# Tuning a nanobody against a helix-turn-helix transcriptional regulator

The target was a helix-turn-helix transcriptional regulator. The site under study covered mainly two of its helices and the short loop between them.

Target sequence: MATRSIEIGPAGIQAARNIERLRLLRGLSQRGLAERCTALGRPMTNIALSRTERARRRCDVDDLVAIASALGVSPISLLTTWAAPRG

Starting nanobody: QVQLQESGGGLVQAGGSLRLSCAASGRTSSKYNIGWFRQAPGKEREFVATVIRKYDIIVYADFVKGRFTLSRDNAKNMVYLQMNSLKPEDTAVYYCGATDDSPSSLDAEDMDYWGQGTQVTVSS

Predicted complex (target, then binder):
Amino acid sequence: MATRSIEIGPAGIQAARNIERLRLLRGLSQRGLAERCTALGRPMTNIALSRTERARRRCDVDDLVAIASALGVSPISLLTTWAAPRG
Amino acid sequence: QVQLQESGGGLVQAGGSLRLSCAASGRTSSKYNIGWFRQAPGKEREFVATVIRKYDIIVYADFVKGRFTLSRDNAKNMVYLQMNSLKPEDTAVYYCGATDDSPSSLDAEDMDYWGQGTQVTVSS
């Protein structure tokens, strides 16, 4: 029987989207970003990052800070809503 | 099932230009991210440029910086790579690759489909 888990909420979903978008804008593969995180002292695999970007893995505070550092942004940038062109 | 066919490769002098084409066909091919990769002899296949449908953006590898331009014709299921200011180090087999994964990966090993490749040779 699976244990009840806490759902990934809106902030976690927003972080997942921001991570993917910023990684892509930098031309980084998931493996490339994971390697940067690992080099900064936070072990990360491309599989774990893929799950994080799909909101299938919780992005805890330490992951968030490491990923932000690897992307060259403030952690707050991963929590804010990115404005798309209005259509 | 998606089929990809590259064309437009050839021999060109340094400083020259080539335009590569990737024709996509097959059911549901329009839902795929289609991009360009390249493989020089003895090297791993590396990302060059791709369309990211989820965000309606085009992304380029850092080494491209202004020399290559990716464009698309969605009505014809075509993706083009205009390569200008070619250098001998651009010599490689160029492949188009496709994936429907979300989030989109830029790793060659995560592509679902590949074309057969087109040779680009840049002479000095």

Numbering ran sequentially along each chain, without an antibody scheme. Every structure and outcome here came from computational prediction, and no affinity was measured.

In the starting model, the nanobody's CDR2 gathered I52, Y55 and V59 around target L24, while its I57 rested on target L25. Binder K54 formed a salt bridge with target E20, and binder Y55 hydrogen-bonded to the same glutamate. From CDR3, S104 made a backbone hydrogen bond to target R23, L106 lay against target L24 and the loop, and E109 paired with target R31. Each round tested a substitution on the incumbent, the best design so far.

## 1. L106V

Changing L106 to valine in CDR3 put the design behind in the prediction. The leucine had packed against target L24, G27 and S29, whereas the variant could not be placed on the target with confidence. Valine is shorter and branches nearer the backbone, so it may have failed to span this surface. The starting design remained the incumbent.

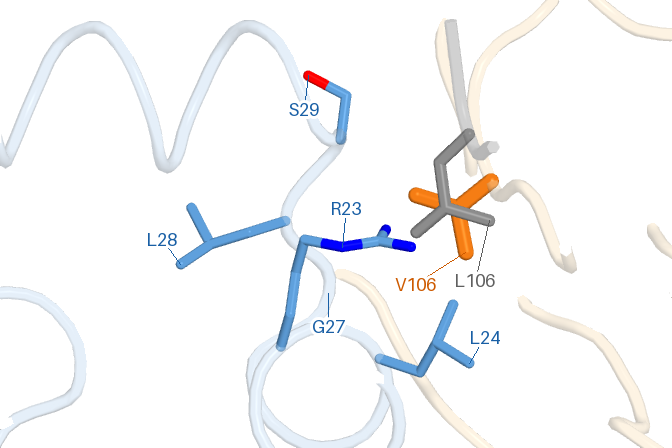
L106V near target L24, G27 and S29, with the old side chain in gray, the new one in orange and target residues in blue. Dashes in these pictures mark polar contacts in a single prediction; only those that persist from model to model count as bonds in the text.

## 2. S104T

S104T, in CDR3, came out ahead and became the incumbent. Threonine kept the serine's backbone hydrogen bond to target R23, and added a hydrogen bond to target E20 and packing against target L24. Its extra methyl group probably suited a spot where polar and nonpolar surfaces meet.

Next door, binder S105 gained backbone hydrogen bonds with target R23 and Q30 and packed against Q30, although binder I57 lost its packing on target L25.

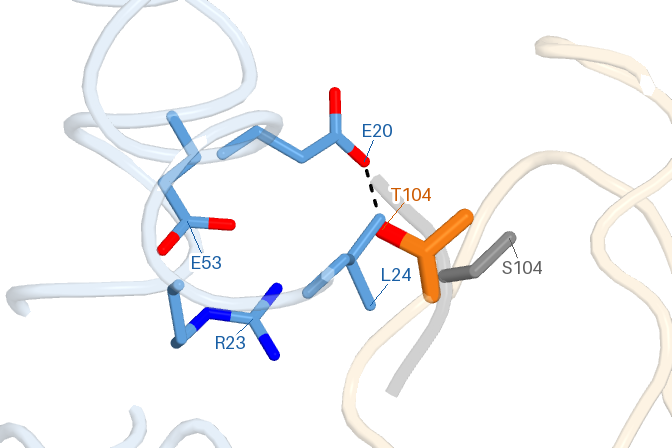
S104T among target E20, R23, L24 and E53.

## 3. S105G

The prediction left S105G, in CDR3, about level with the incumbent, and serine was retained. Glycine preserved the backbone-to-backbone hydrogen bond with target Q30 but gave up the packing on that residue and the backbone bond to target R23. Binder T104 picked up a further hydrogen bond to R23, which may have offset those losses.

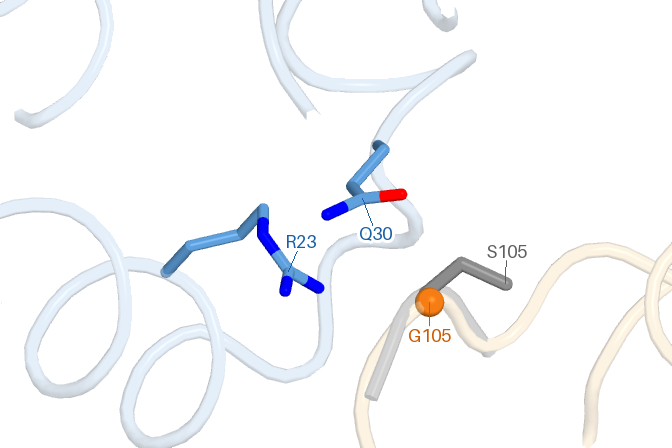
S105G beside target R23 and Q30.

## 4. L106Y

With L106Y, the design fell far behind. The incumbent's leucine sat against target L24 and S29, but the tyrosine variant had no reliable modelled pose. Taken with the valine result, this suggested a space that suited leucine's size and shape, with little room for a rigid aromatic ring.

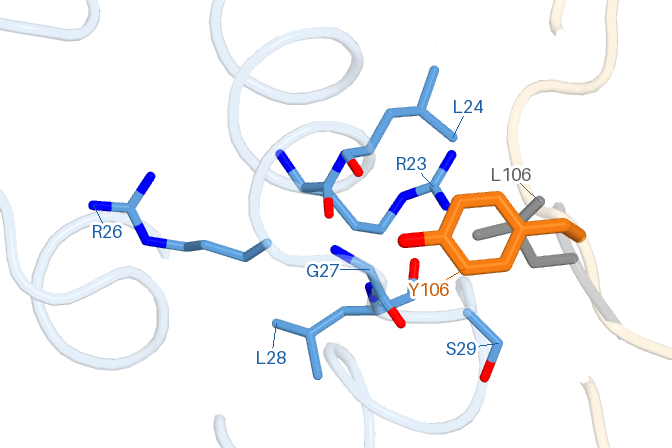
L106Y laid onto the incumbent's pose, near target L24, G27 and S29.

## 5. S105F

Phenylalanine at binder position 105 came out far behind in the prediction. Serine had lain close to the target, its backbone hydrogen-bonded to R23 and Q30, and no trustworthy arrangement emerged for S105F. A bulky ring plausibly prevented the two backbones from approaching each other.

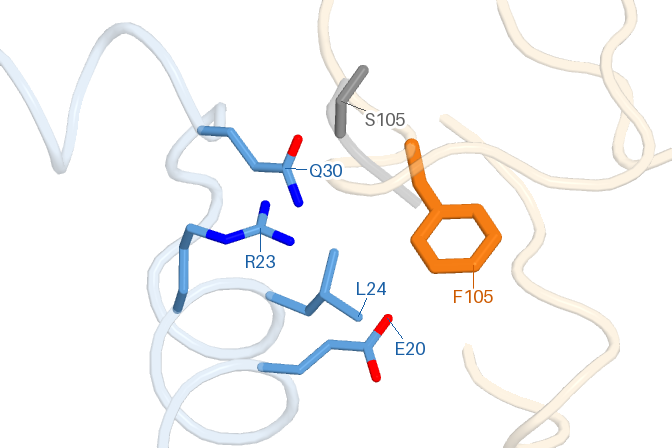
S105F overlaid on the incumbent's pose, with target E20, R23, L24 and Q30.

## 6. I57P

The CDR2 substitution I57P finished behind the incumbent. Isoleucine had only grazed target L25 at this stage, and proline made no consistent contact with the target. Because so little contact was lost, proline's restricted backbone and missing amide hydrogen may also have mattered.

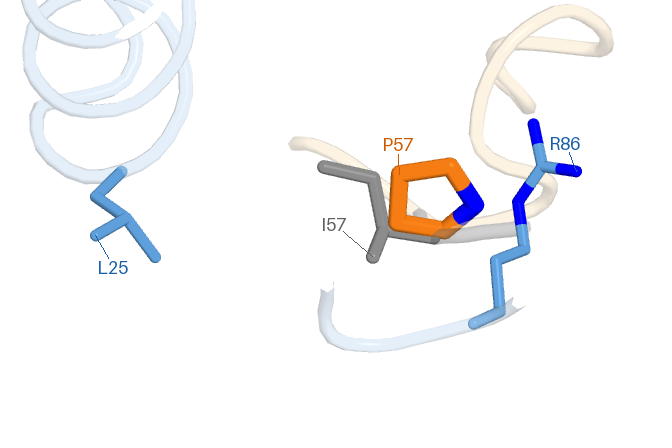
I57P with target L25 and R86.

## 7. D107Y

Replacing D107 in CDR3 with tyrosine left the design far behind. In the incumbent, the aspartate hydrogen-bonded to target S29 and the backbone of target R31, and packed against R31. The variant could not be docked convincingly. A small carboxylate suits the exposed backbone amides at the start of a helix, a role that tyrosine probably could not fill.

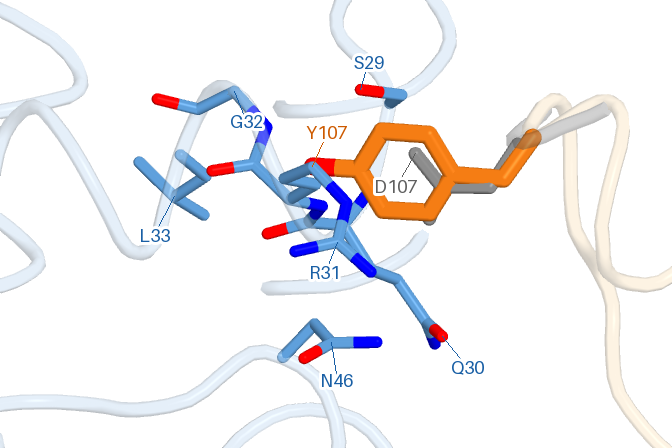
D107Y superimposed on the incumbent's pose, near target S29, Q30, R31 and N46.

## 8. L106T

L106T came out behind in this round. Leucine's packing against target L24 and S29 gave way to an uncertain pose. Threonine resembles valine in shape and adds a hydroxyl, so the result supported the idea that this position needed a longer, nonpolar side chain without aromatic bulk.

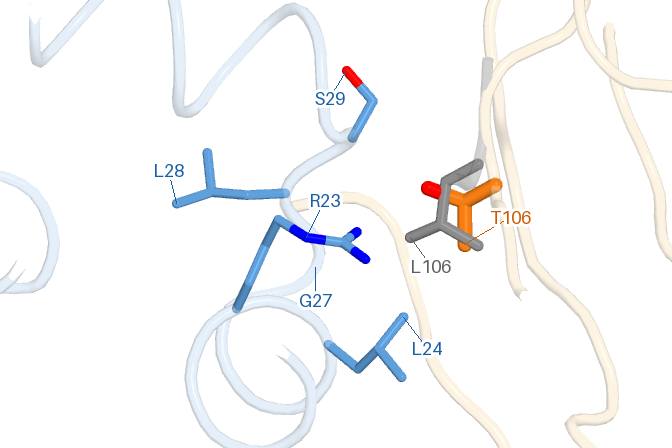
L106T laid onto the incumbent's pose, beside target L24, G27, L28 and S29.

## 9. Y55L

Y55L, in CDR2, came out neither ahead nor behind and was not carried forward. Tyrosine had hydrogen-bonded to target E20 and packed against both E20 and L24, while leucine merely brushed L24. The ring's contacts apparently contributed less than the structure suggested, perhaps because other binder residues engaged the same two partners.

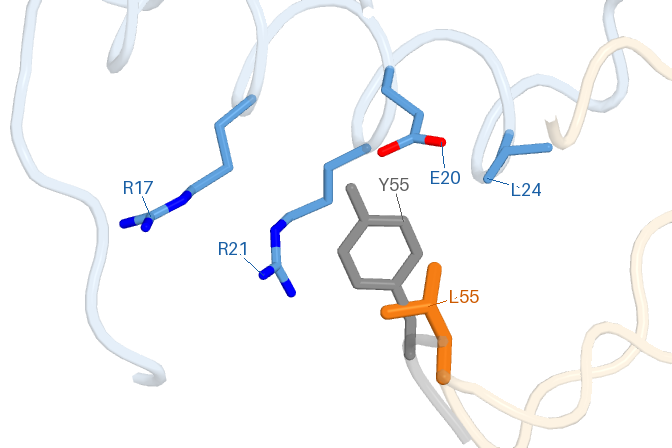
Y55L facing target R17, E20, R21 and L24.

## 10. S105T

The prediction placed S105T behind the incumbent. Threonine retained both the backbone-to-backbone hydrogen bond and the packing with target Q30, but lost the backbone bond to target R23. Its branched side chain may have nudged the loop out of position, and no compensating contact appeared as it had with glycine in round 3.

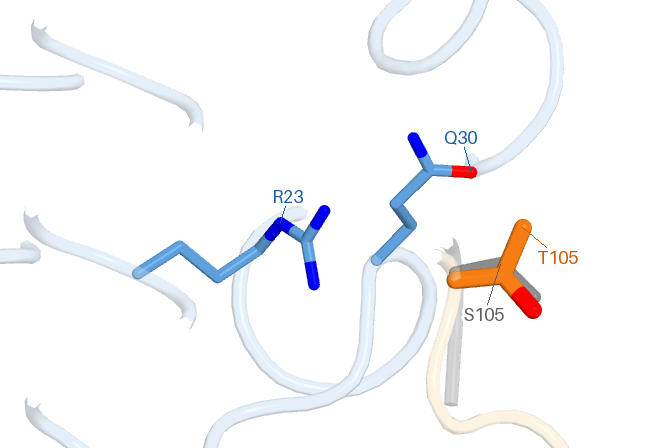
S105T next to target R23 and Q30.

## 11. D107N

D107N trailed far behind the incumbent. Aspartate had engaged target S29 and R31, whereas the asparagine variant yielded no dependable pose. The two side chains are nearly the same size, so bulk was an unlikely explanation. Together with D107Y, this pointed to a need for the negative charge and paired acceptor oxygens beside the target's arginine and backbone.

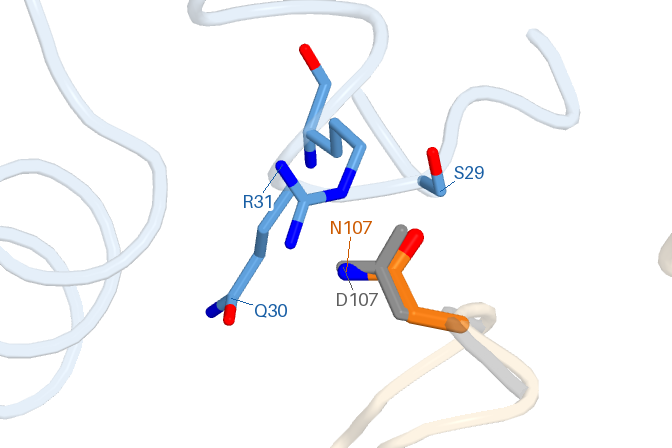
D107N overlaid on the incumbent's pose, with target S29, Q30 and R31.

## 12. I52Q

Glutamine in place of I52, in CDR2, came out behind. Isoleucine had been part of the nonpolar cluster around target L24, and the variant's placement was too uncertain to assign contacts. A polar amide was probably a poorer neighbour for that leucine.

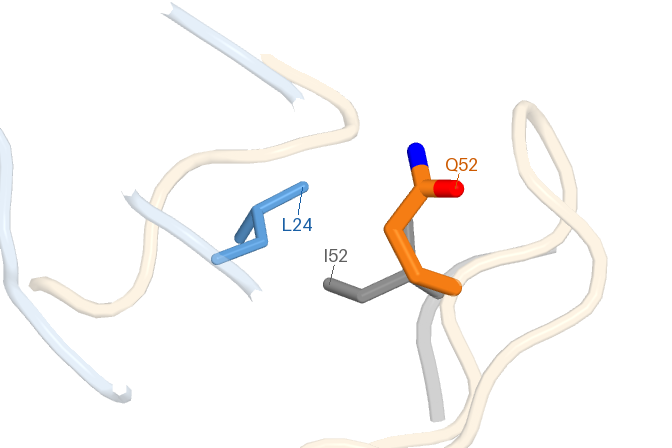
I52Q beside target L24.

## 13. I57M

I57M moved the design ahead in the prediction and joined S104T in a new incumbent. Where isoleucine had only skimmed target L25, methionine packed against both L24 and L25. Its longer, flexible chain seemed to reach a hydrophobic patch that isoleucine and proline had not covered. Binder T104 also gained a hydrogen bond to target R23, which may have contributed.

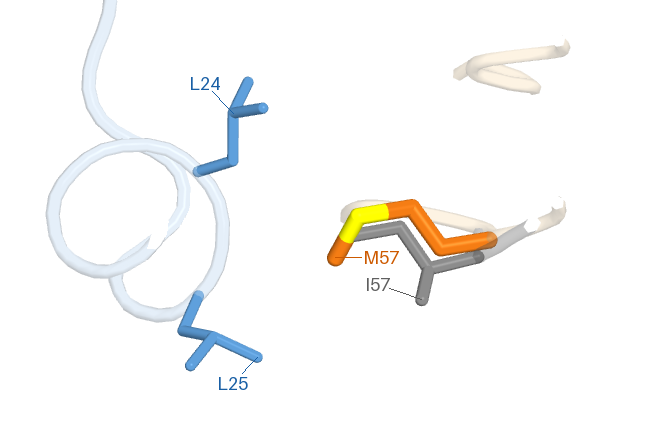
I57M with target L24 and L25.

## 14. P103D

The CDR3 substitution P103D came out ahead and was carried forward with S104T and I57M. Neither proline nor aspartate held a persistent contact with the target, so the contacts did not explain the gain. A change in loop flexibility or a longer-range attraction to this arginine-rich site was possible, but neither was established.

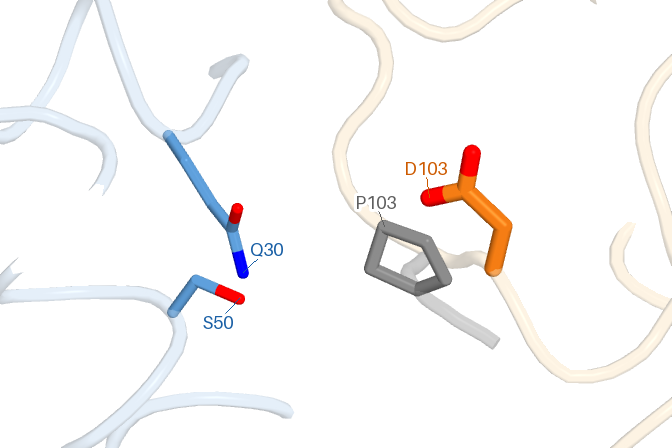
P103D with target Q30 and S50.

## 15. Y55E

Y55E finished roughly even with the incumbent, which kept its tyrosine. The ring's hydrogen bond to target E20 and packing on E20, R21 and L24 were exchanged for salt bridges with target R17 and R21. However, the new glutamate sat near the like charge of target E20, and binder T104 lost its packing on that residue. The gains and costs appeared to cancel.

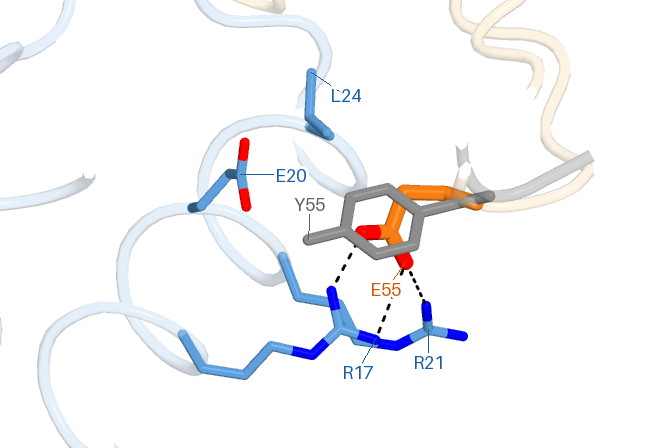
Y55E among target R17, E20, R21 and L24.

## 16. I34T

I34T, in CDR1, made no appreciable difference to the prediction and was not adopted. Neither side chain made lasting contact with the target, consistent with a position outside the interface.

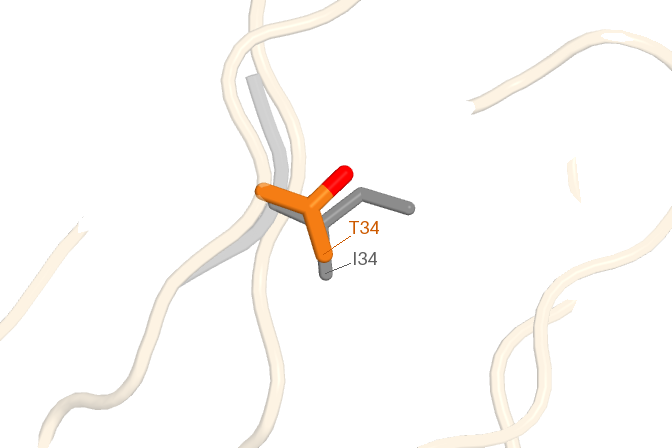
I34T, with no target residue close enough to be drawn.

## 17. S105G

Tested on the incumbent that now included I57M and P103D, S105G came out behind. Glycine again kept the backbone-to-backbone bond with target Q30 while losing the packing there and the backbone bond to target R23.

In round 3, the same substitution had been neutral and had brought a new hydrogen bond from binder T104 to R23. This incumbent already had that bond, so there may have been nothing left to offset the losses.

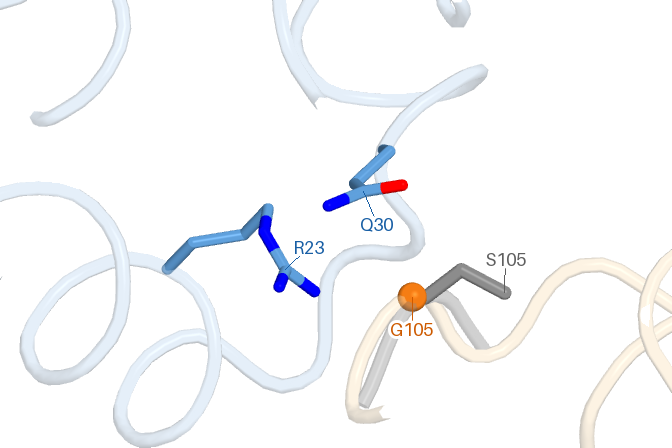
S105G alongside target R23 and Q30.

## The resulting design and what the target favored

The best design was the incumbent from round 14, carrying S104T, I57M and P103D. It came out far ahead of the starting nanobody, with a confidently predicted interface.

Final sequence: QVQLQESGGGLVQAGGSLRLSCAASGRTSSKYNIGWFRQAPGKEREFVATVIRKYDMIVYADFVKGRFTLSRDNAKNMVYLQMNSLKPEDTAVYYCGATDDSDTSLDAEDMDYWGQGTQVTVSS

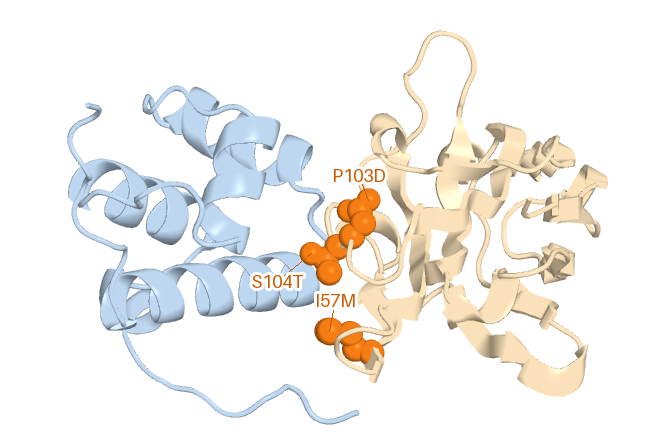
The whole final complex, with the target in pale blue, the binder in pale orange and the side chains from I57M, P103D and S104T as orange spheres.

The predictions favored a nonpolar cluster around target L24, built from binder I52, Y55, M57, V59 and L106, with methionine extending the coverage to target L25. Leucine was preferred at 106 over both shorter and aromatic replacements, whereas position 55 tolerated leucine and glutamate.

In CDR3, they favored small polar side chains: threonine at 104 to engage target E20, R23 and L24, serine at 105 to lie close to target Q30, and aspartate at 107 to meet target S29 and R31. Aspartate was also preferred to proline at 103, without a steady contact. Binder K54 paired with target E20, and binder E109 with target R31 and N46, although these two positions, like V59, were never varied.

The largest predicted setbacks came from aromatic rings at binder positions 105 and 106 and from replacing the carboxylate at 107. The predictions also argued against glutamine at 52, proline at 57, valine or threonine at 106, and threonine at 105, as well as glycine there once the other substitutions were in place.